The surface we are looking at belongs to a DUF4240 domain-containing protein from Bacteroidota. It is built from helices and their adjoining loops, and it mixes tryptophans and other hydrophobic side chains with acidic ones. Covering it is a nanobody of 121 residues.

Here is the target: MKNIIYKILWSTIEDFVGLWEILWELNSLLPEKSHKENLESVRKILKYFLEQNLVTFYMNKWGNDELEGLSSNEAILFLKDEKYWNAPAINEMCIKIGNTEKGEKFYNEELVSDFI

And here is the starting nanobody: QVQLQESGGGLVQAGGSLRLSCAASGTIDKSKVMGWYRQAPGKEREFVAAINYQGMPLYADSVKGRFTISRDNAKNTVYLQMNSLKPEDTAVYYCAVFTFWGGRIGEADYWGQGTQVTVSS

Co-folded model of the target and the binder:
């Protein structure tokens, strides 16, 4: 679980990443878990990240470069909406995730500590 | 020990199609993904597509809708069907086995030697 948390946080540091992409990553890493189990795990982890200000959610039309930032309260509501856990079509609204300065620091400090 | 052998590269006119194959020898952990990266001259290697053990695909934005990745677990083989090819798709295409995370720059456990794809205008 702790290793999974850091892997998901890493995904948000390299680039903006979609909700559906994070779920895909967890399904790939944990093939013995059901889709529903992995979805609930990702929901819990991302709720924690939002509450700790480690990430920011953005509203985006897929295929477009413009991102509209969401408050943590708005973002938490979108975690429950099943629509945003599927890969979007061109111009469909989707949720993307980016890092915060705190999130990047949290990742870098914990990663170093984990490998000593 | 896993060895990856790519095939199916070549020269094709813009708008044409190619199908790449990558056969793996040995056992691949079910938590790993198989996929394709490409590298054009003077550029960094970039993610193209991946497929997990369950057969769920993921695509880079630049190829979505044109490329289709598929997998035969019994043969340890992954395929990349490339349609509507553009000159910008010209690159060496590398098969890889890796753990995929966000930035599409995971350390691969195994790389193939690459197969050249050239798209003429």
């Amino acid at each position: 679980m702790k290793n999974i948390i850091y892997k998901i946080l890493w995904s948000t540091i390299e680039d903006f990443v979609g909700l559906w992409e994070i779920l895909w990553e967890l399904n790939s890493l944990l093939p013995e878990k059901s889709h529903k189990e992995n979805l609930e795990s990702v929901r819990k982890i991302l709720k924690y990240f939002l509450e700790q200000n480690l990430v920011t959610f953005y509203m985006n039309k897929w295929g477009n470069d413009e991102l509209e930032g969401l408050s943590s309260n708005e973002a938490i509501l979108f975690l429950k909406d099943e629509k945003y856990w599927n890969a979007p079509a061109i111009n469909e609204m989707c949720i993307k995730i980016g890092n915060t300065e705190k999130g990047e620091k949290f990742y870098n400090e914990e990663l170093v500590s984990d490998f000593i | 020990q896993v060895q990856l052998q790519e095939s199916g590269g070549g020269l094709v006119q813009a708008g044409g199609s190619l199908r790449l194959s990558c056969a793996a020898s040995g056992t691949i952990d079910k938590s790993k993904v198989m996929g394709w990266y490409r590298q054009a001259p003077g550029k960094e290697r970039e993610f193209v597509a991946a497929i997990n053990y369950q057969g769920m695909p993921l695509y880079a934005d630049s190829v979505k809708g044109r490329f289709t990745i598929s997998r035969d677990n019994a043969k340890n083989t992954v395929y990349l069907q490339m349609n509507s090819l553009k000159p910008e798709d010209t690159a060496v295409y590398y098969c890889a086995v890796f753990t995929f995370w966000g930035g599409r720059i995971g350390e691969a456990d195994y790389w193939g030697q690459g197969t050249q794809v050239t798209v003429s205008s």

Every structure and outcome comes from computational prediction, and none has been confirmed by experiment. Numbering runs sequentially along each chain, with no antibody scheme.

At the outset, the nanobody's Val33, Ala50, Asn52, Leu58 and Phe100 gather around the target's Trp24, while CDR3 also meets the target's Glu25. Each round mutates the current lead, the best nanobody so far.

## Round 1: T99R

Here T99R lowers predicted binding. Thr99, in CDR3, only grazes the target's Lys7 and Leu29, and with arginine there the nanobody has no reliable placement. A long, positive side chain may be awkward near that lysine in this arrangement. We keep the starting design.

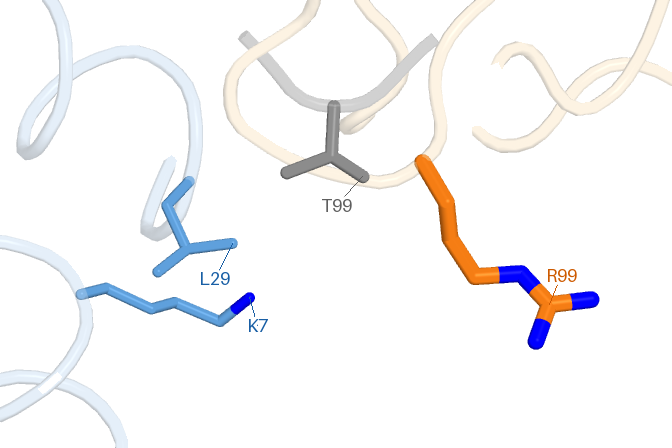
T99R is laid onto the earlier pose, with the old side chain gray, the new one orange, and the target's Lys7 and Leu29 blue. In every panel, a dashed line is a polar contact in that particular model; a bond that most other predictions lack is treated as absent in the text.

## Round 2: L58W and G103D

If we introduce L58W and G103D, what we see is looser predicted binding. Leu58 in CDR2 rests against the target's Trp24, and Gly103 in CDR3 brushes its Glu14. The variant does not dock convincingly. Tryptophan could crowd the site, or aspartate could repel the glutamate, but we cannot separate the two. Both are dropped.

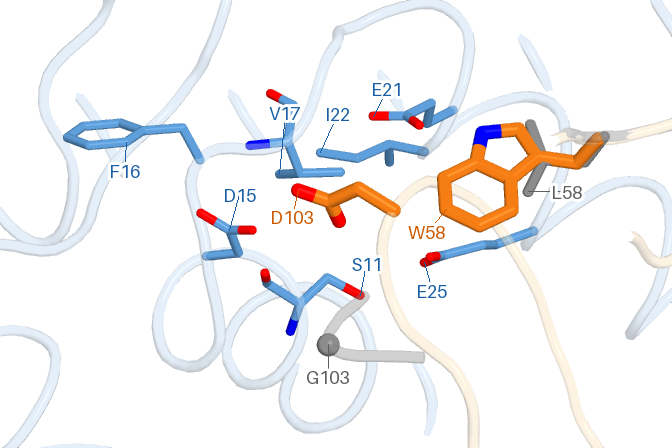
L58W and G103D are overlaid on the earlier pose, with target residues including Phe16, Glu21 and Glu25.

## Round 3: S31Q and N52R

Following S31Q and N52R, the modelled complex is less stable. Ser31 in CDR1 touches the target's Leu29, while Asn52 in CDR2 lies against its Trp24 and hydrogen-bonds to its Ser28. Both replacements are longer and may not fit, though the variant gives no dependable structure to check. Neither is kept.

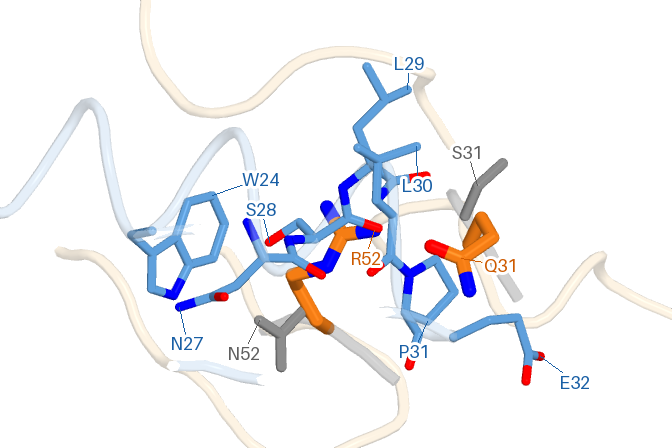
S31Q and N52R appear on the earlier pose near the target's Trp24, Ser28 and Leu29.

## Round 4: Q54R

Modelling Q54R suggests poorer binding to the target. Gln54 in CDR2 hydrogen-bonds to the backbone of the target's Asn27 and leans on its Pro31. Arginine leaves the docking uncertain, perhaps because a neutral amide suits this spot better than a longer, charged group. Glutamine stays.

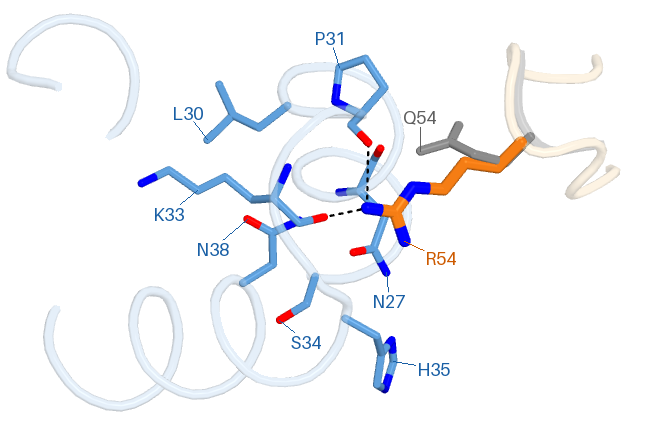
Q54R is shown with the target's Asn27, Pro31, Lys33 and His35.

## Round 5: I51W

When we set I51W against the current lead, the predicted advantage goes to the lead. Ile51 in CDR2 makes no lasting target contact, so contacts do not explain why the variant fails to settle. This position usually faces into a nanobody's fold, where tryptophan might disturb the loop.

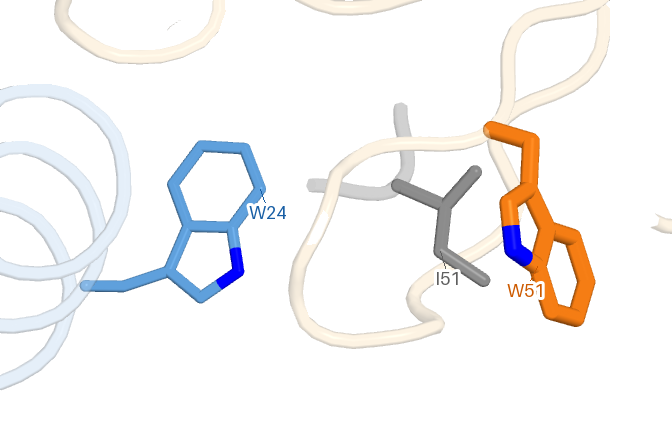
I51W is shown with the target's Trp24.

## Round 6: Q54W and W101Q

Together, Q54W and W101Q are predicted to reduce affinity. The first removes the amide that bonds to the backbone of the target's Asn27. The second removes a broad CDR3 ring lying across the target's Lys7, Ile8, Glu25 and Leu29. No trustworthy pose emerges, either loss could be responsible, and we discard both mutations.

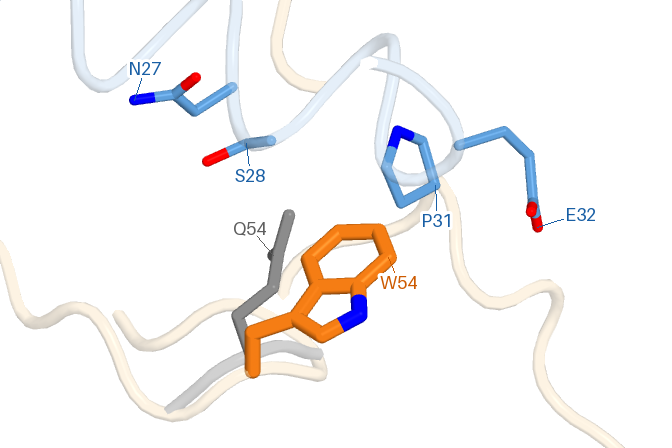
Q54W is laid onto the earlier pose beside the target's Asn27, Ser28, Pro31 and Glu32.

## Round 7: F100Y and A108V

Here F100Y and A108V keep predicted binding about steady. Phe100 in CDR3 contacts the target's Trp24 and Glu25, and tyrosine retains only Trp24. Position 108 stays clear of the target either way. Elsewhere, the nanobody's Arg104 gains a salt bridge to the target's Glu14, possibly offsetting the loss. The current lead is unchanged.

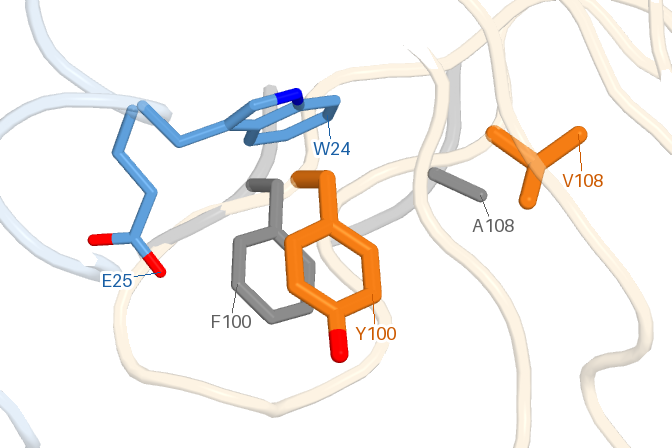
F100Y and A108V are shown with the target's Trp24 and Glu25.

## Round 8: A50S and F100N

With A50S and F100N introduced, we see looser computed binding. Ala50 in CDR2 and Phe100 in CDR3 both press on the target's Trp24, and the variant cannot be placed with confidence. Making both polar plausibly takes hydrophobic cover away from that ring. We still hold the starting design.

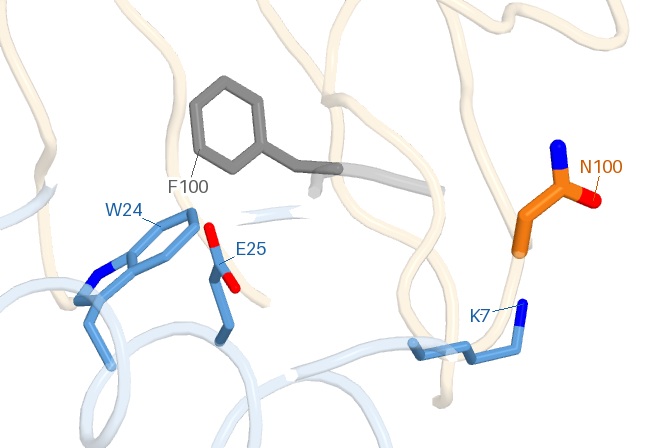
F100N is overlaid on the earlier pose with the target's Lys7, Trp24 and Glu25.

## Round 9: P57T and G102R

Following P57T and G102R, the modelled complex is more stable, and this becomes the current lead. Gly102 in CDR3 offers a backbone hydrogen bond to the target's Glu25. Arginine instead hydrogen-bonds to the target's Ser11 and forms a salt bridge with its Glu14. In CDR2, Pro57's backbone bond to the target's Trp24 gives way to a threonine that just skims that ring and the target's Ala87.

The whole pose shifts. The nanobody's Ser31 moves from the target's Leu29 to its Ser28, which Asn52 releases, and Gln54 gains a bond to the backbone of the target's Pro31. The new charge pair is an appealing explanation, but neither mutation is tested alone.

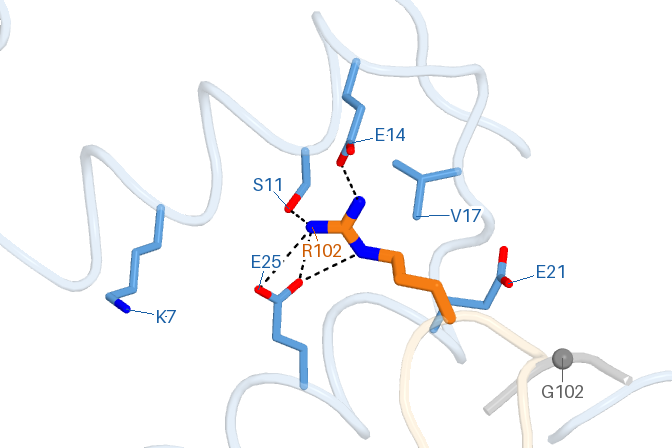
G102R is shown near the target's Ser11, Glu14 and Glu25, with the old nanobody laid onto the new pose.

## Round 10: V33D

Modelling V33D suggests better binding, and we carry it forward. Val33 in CDR1 sits against the target's Trp24. Aspartate keeps that contact and adds a hydrogen bond to it. Tryptophan is largely hydrophobic, but its ring NH can donate to a carboxylate, which probably explains the gain from this single mutation.

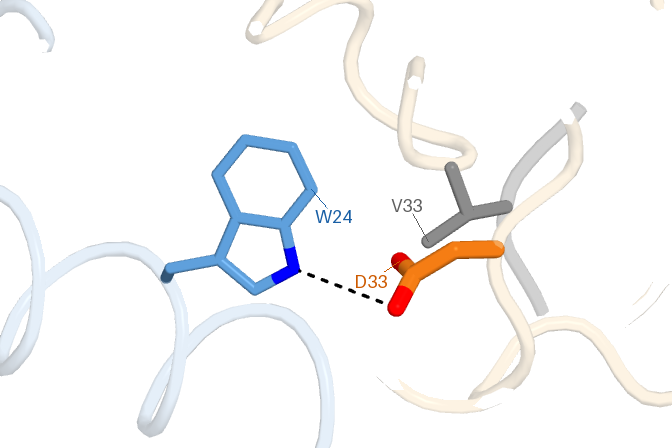
V33D is shown beside the target's Trp24.

## Round 11: D33V, T57P, G106E and A108V

Set D33V, T57P, G106E and A108V against the current lead, and the lead has a large predicted advantage. The variant has no reliable pose. Reverting Asp33 removes its hydrogen bond to the target's Trp24, likely part of the cost. Thr57 makes only glancing contact, and Gly106 and Ala108 in CDR3 make no steady contact, but their replacements could alter loop shape.

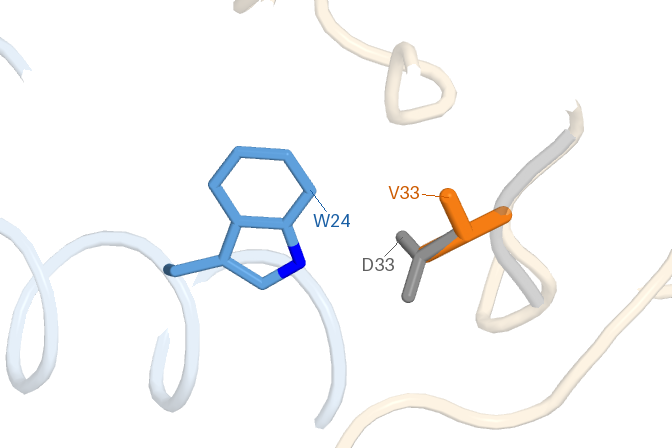
D33V is laid onto the earlier pose beside the target's Trp24.

## Round 12: Q54E and M56F

The pair Q54E and M56F is predicted to reduce affinity sharply, and we leave it behind. By now, Gln54 hydrogen-bonds to the target's backbone at Asn27, Pro31 and Lys33, and Met56 nestles among the target's Trp20, Leu23, Trp24 and His35. Glutamate cannot donate those bonds, and a rigid ring may not fit where flexible methionine does. With no convincing pose for the variant, both remain inferences.

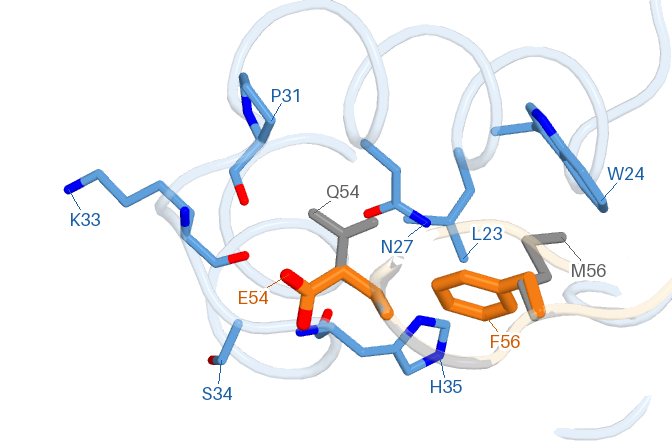
Q54E and M56F appear on the earlier pose with the target's Leu23, Trp24, Asn27 and His35.

## Round 13: Q54N and W101I

Here Q54N and W101I lower predicted binding, so neither is kept. Asparagine still touches the target's Asn27 and His35, but bonds to the target's backbone only at Lys33, presumably because it is shorter. In CDR3, Trp101 rests on the target's Glu25, whereas isoleucine finds no steady partner. Either loss of reach could matter.

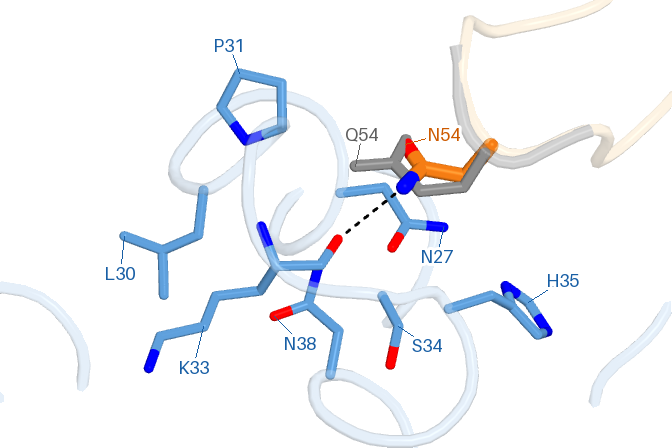
Q54N is shown with the target's Asn27, Pro31, Lys33 and His35.

## Round 14: K30M and S31P

If we introduce K30M and S31P, we see much looser predicted binding. Lys30 in CDR1 lies along the target's Pro31 and forms a salt bridge with its Glu32; methionine does neither. The new proline keeps serine's contact with the target's Pro31 but loses its Ser28.

Farther away, the nanobody's Arg102 loses its salt bridge, Lys64 its bond to the backbone of the target's Ala87, and Phe100 its contact with the target's Trp20. Proline may be reshaping CDR1 and unsettling the wider interface. The current lead stands.

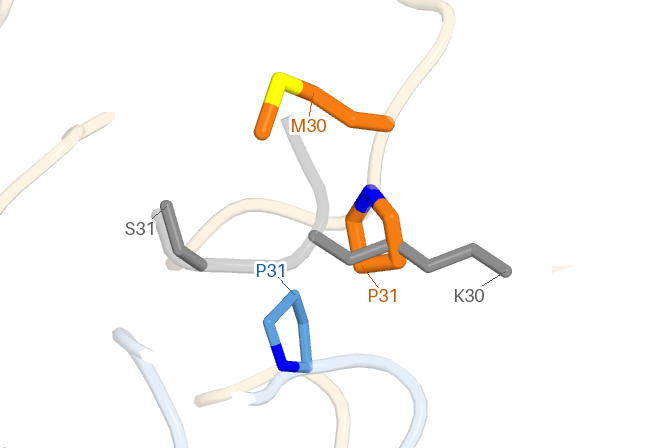
K30M and S31P are shown by the target's Pro31, with the old nanobody laid onto the new pose.

## Round 15: T99R, F100I, W101Y and I105P

Following T99R, F100I, W101Y and I105P, all in CDR3, the modelled complex is more stable, and all four enter the current lead. Thr99 has no steady contact here, but arginine forms a salt bridge with the target's Glu25. Ile100 stays on the target's Trp24 while giving up its Trp20. Tyr101 still covers the target's Glu25 and adds a hydrogen bond to its Glu14. Position 105 remains off the interface, and Arg102 gains a bond to the backbone of the target's Phe16.

Recall that T99R alone fares worse in the starting design. The shifted pose or its new neighbours may let arginine reach the glutamate, though we cannot credit any one mutation.

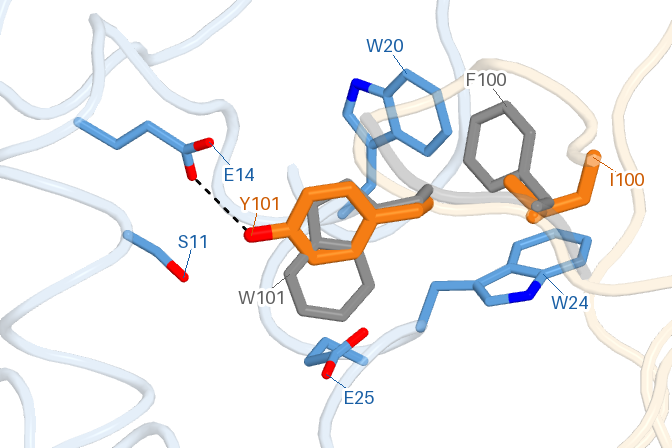
F100I and W101Y are shown with the target's Glu14, Trp20, Trp24 and Glu25.

## Round 16: K30R

Modelling K30R suggests essentially unchanged binding, so lysine stays. Arginine keeps touching the target's Pro31 but loses the salt bridge to its Glu32, and the nanobody's Arg102 no longer presses against the target's Glu14. The bridge at position 30 therefore seems dispensable, at least while a positive side chain remains.

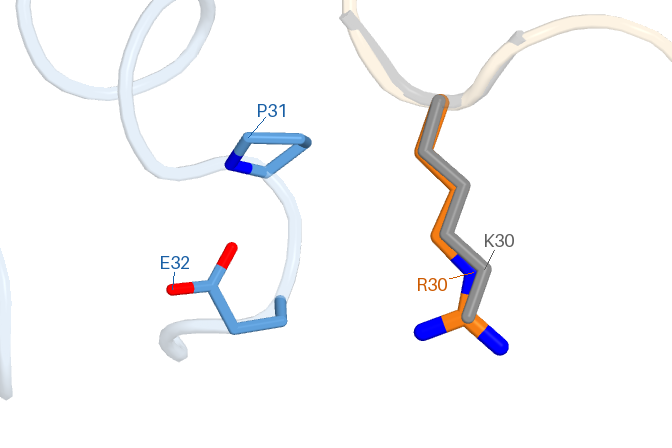
K30R is shown with the target's Pro31 and Glu32.

## Round 17: K30Y and N52H

Comparing K30Y and N52H with the current lead, the predicted advantage goes heavily to the lead. Lys30 meets the target's Pro31 and Glu32, and Asn52 borders its Trp24. With rings at both positions, the nanobody finds no dependable placement. Lost charge or crowding beside the tryptophan could each contribute.

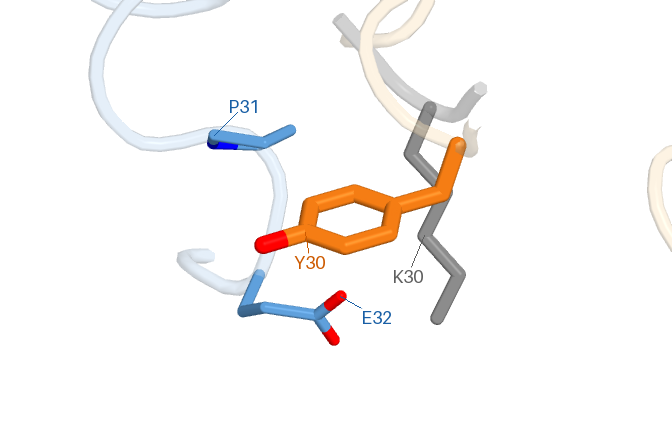
K30Y is overlaid on the earlier pose near the target's Pro31 and Glu32.

## What this target wants

The best design overall comes from round 15 and carries V33D, P57T, T99R, F100I, W101Y, G102R and I105P. Its interface is modelled with confidence, and its predicted binding is far better than the starting design's.

Here is its sequence: QVQLQESGGGLVQAGGSLRLSCAASGTIDKSKDMGWYRQAPGKEREFVAAINYQGMTLYADSVKGRFTISRDNAKNTVYLQMNSLKPEDTAVYYCAVFRIYRGRPGEADYWGQGTQVTVSS

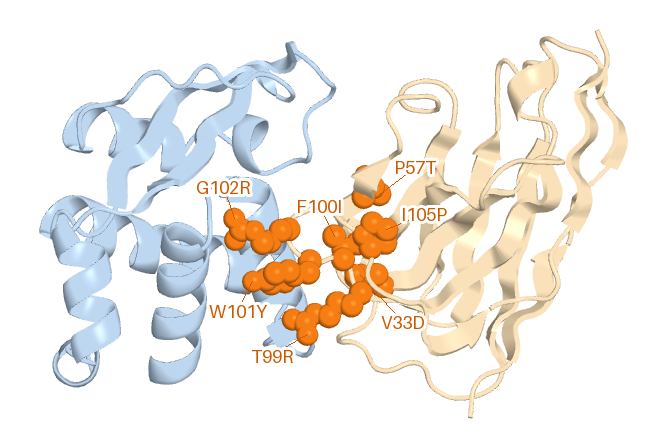
The final complex has the target in pale blue and the nanobody in pale orange, with side chains that differ from the start as orange spheres.

The predictions favor a snug enclosure for the target's Trp24. The nanobody supplies small or medium hydrophobic side chains at 50, 56, 58 and 100, a compact asparagine at 52, and a hydrogen-bond acceptor in Asp33, the only gain isolated to one mutation.

They also favor positive charges and hydrogen-bond donors facing the target's Glu14 and Glu25, provided here by Arg99, Tyr101 and Arg102. Around the rim, the nanobody's Gln54 and framework Lys64 bond to the target's backbone, while position 30 accepts lysine or arginine beside a small Ser31.

They disfavor extra bulk in CDR2, replacement of Gln54, and uncharged residues at 30. Variants with proline at 31, aspartate at 103, or polar residues at both 50 and 100 also fare poorly. Most of those warnings come from combined mutations, and as Arg99 shows, a side chain disfavored in one setting can belong to a favored design in another.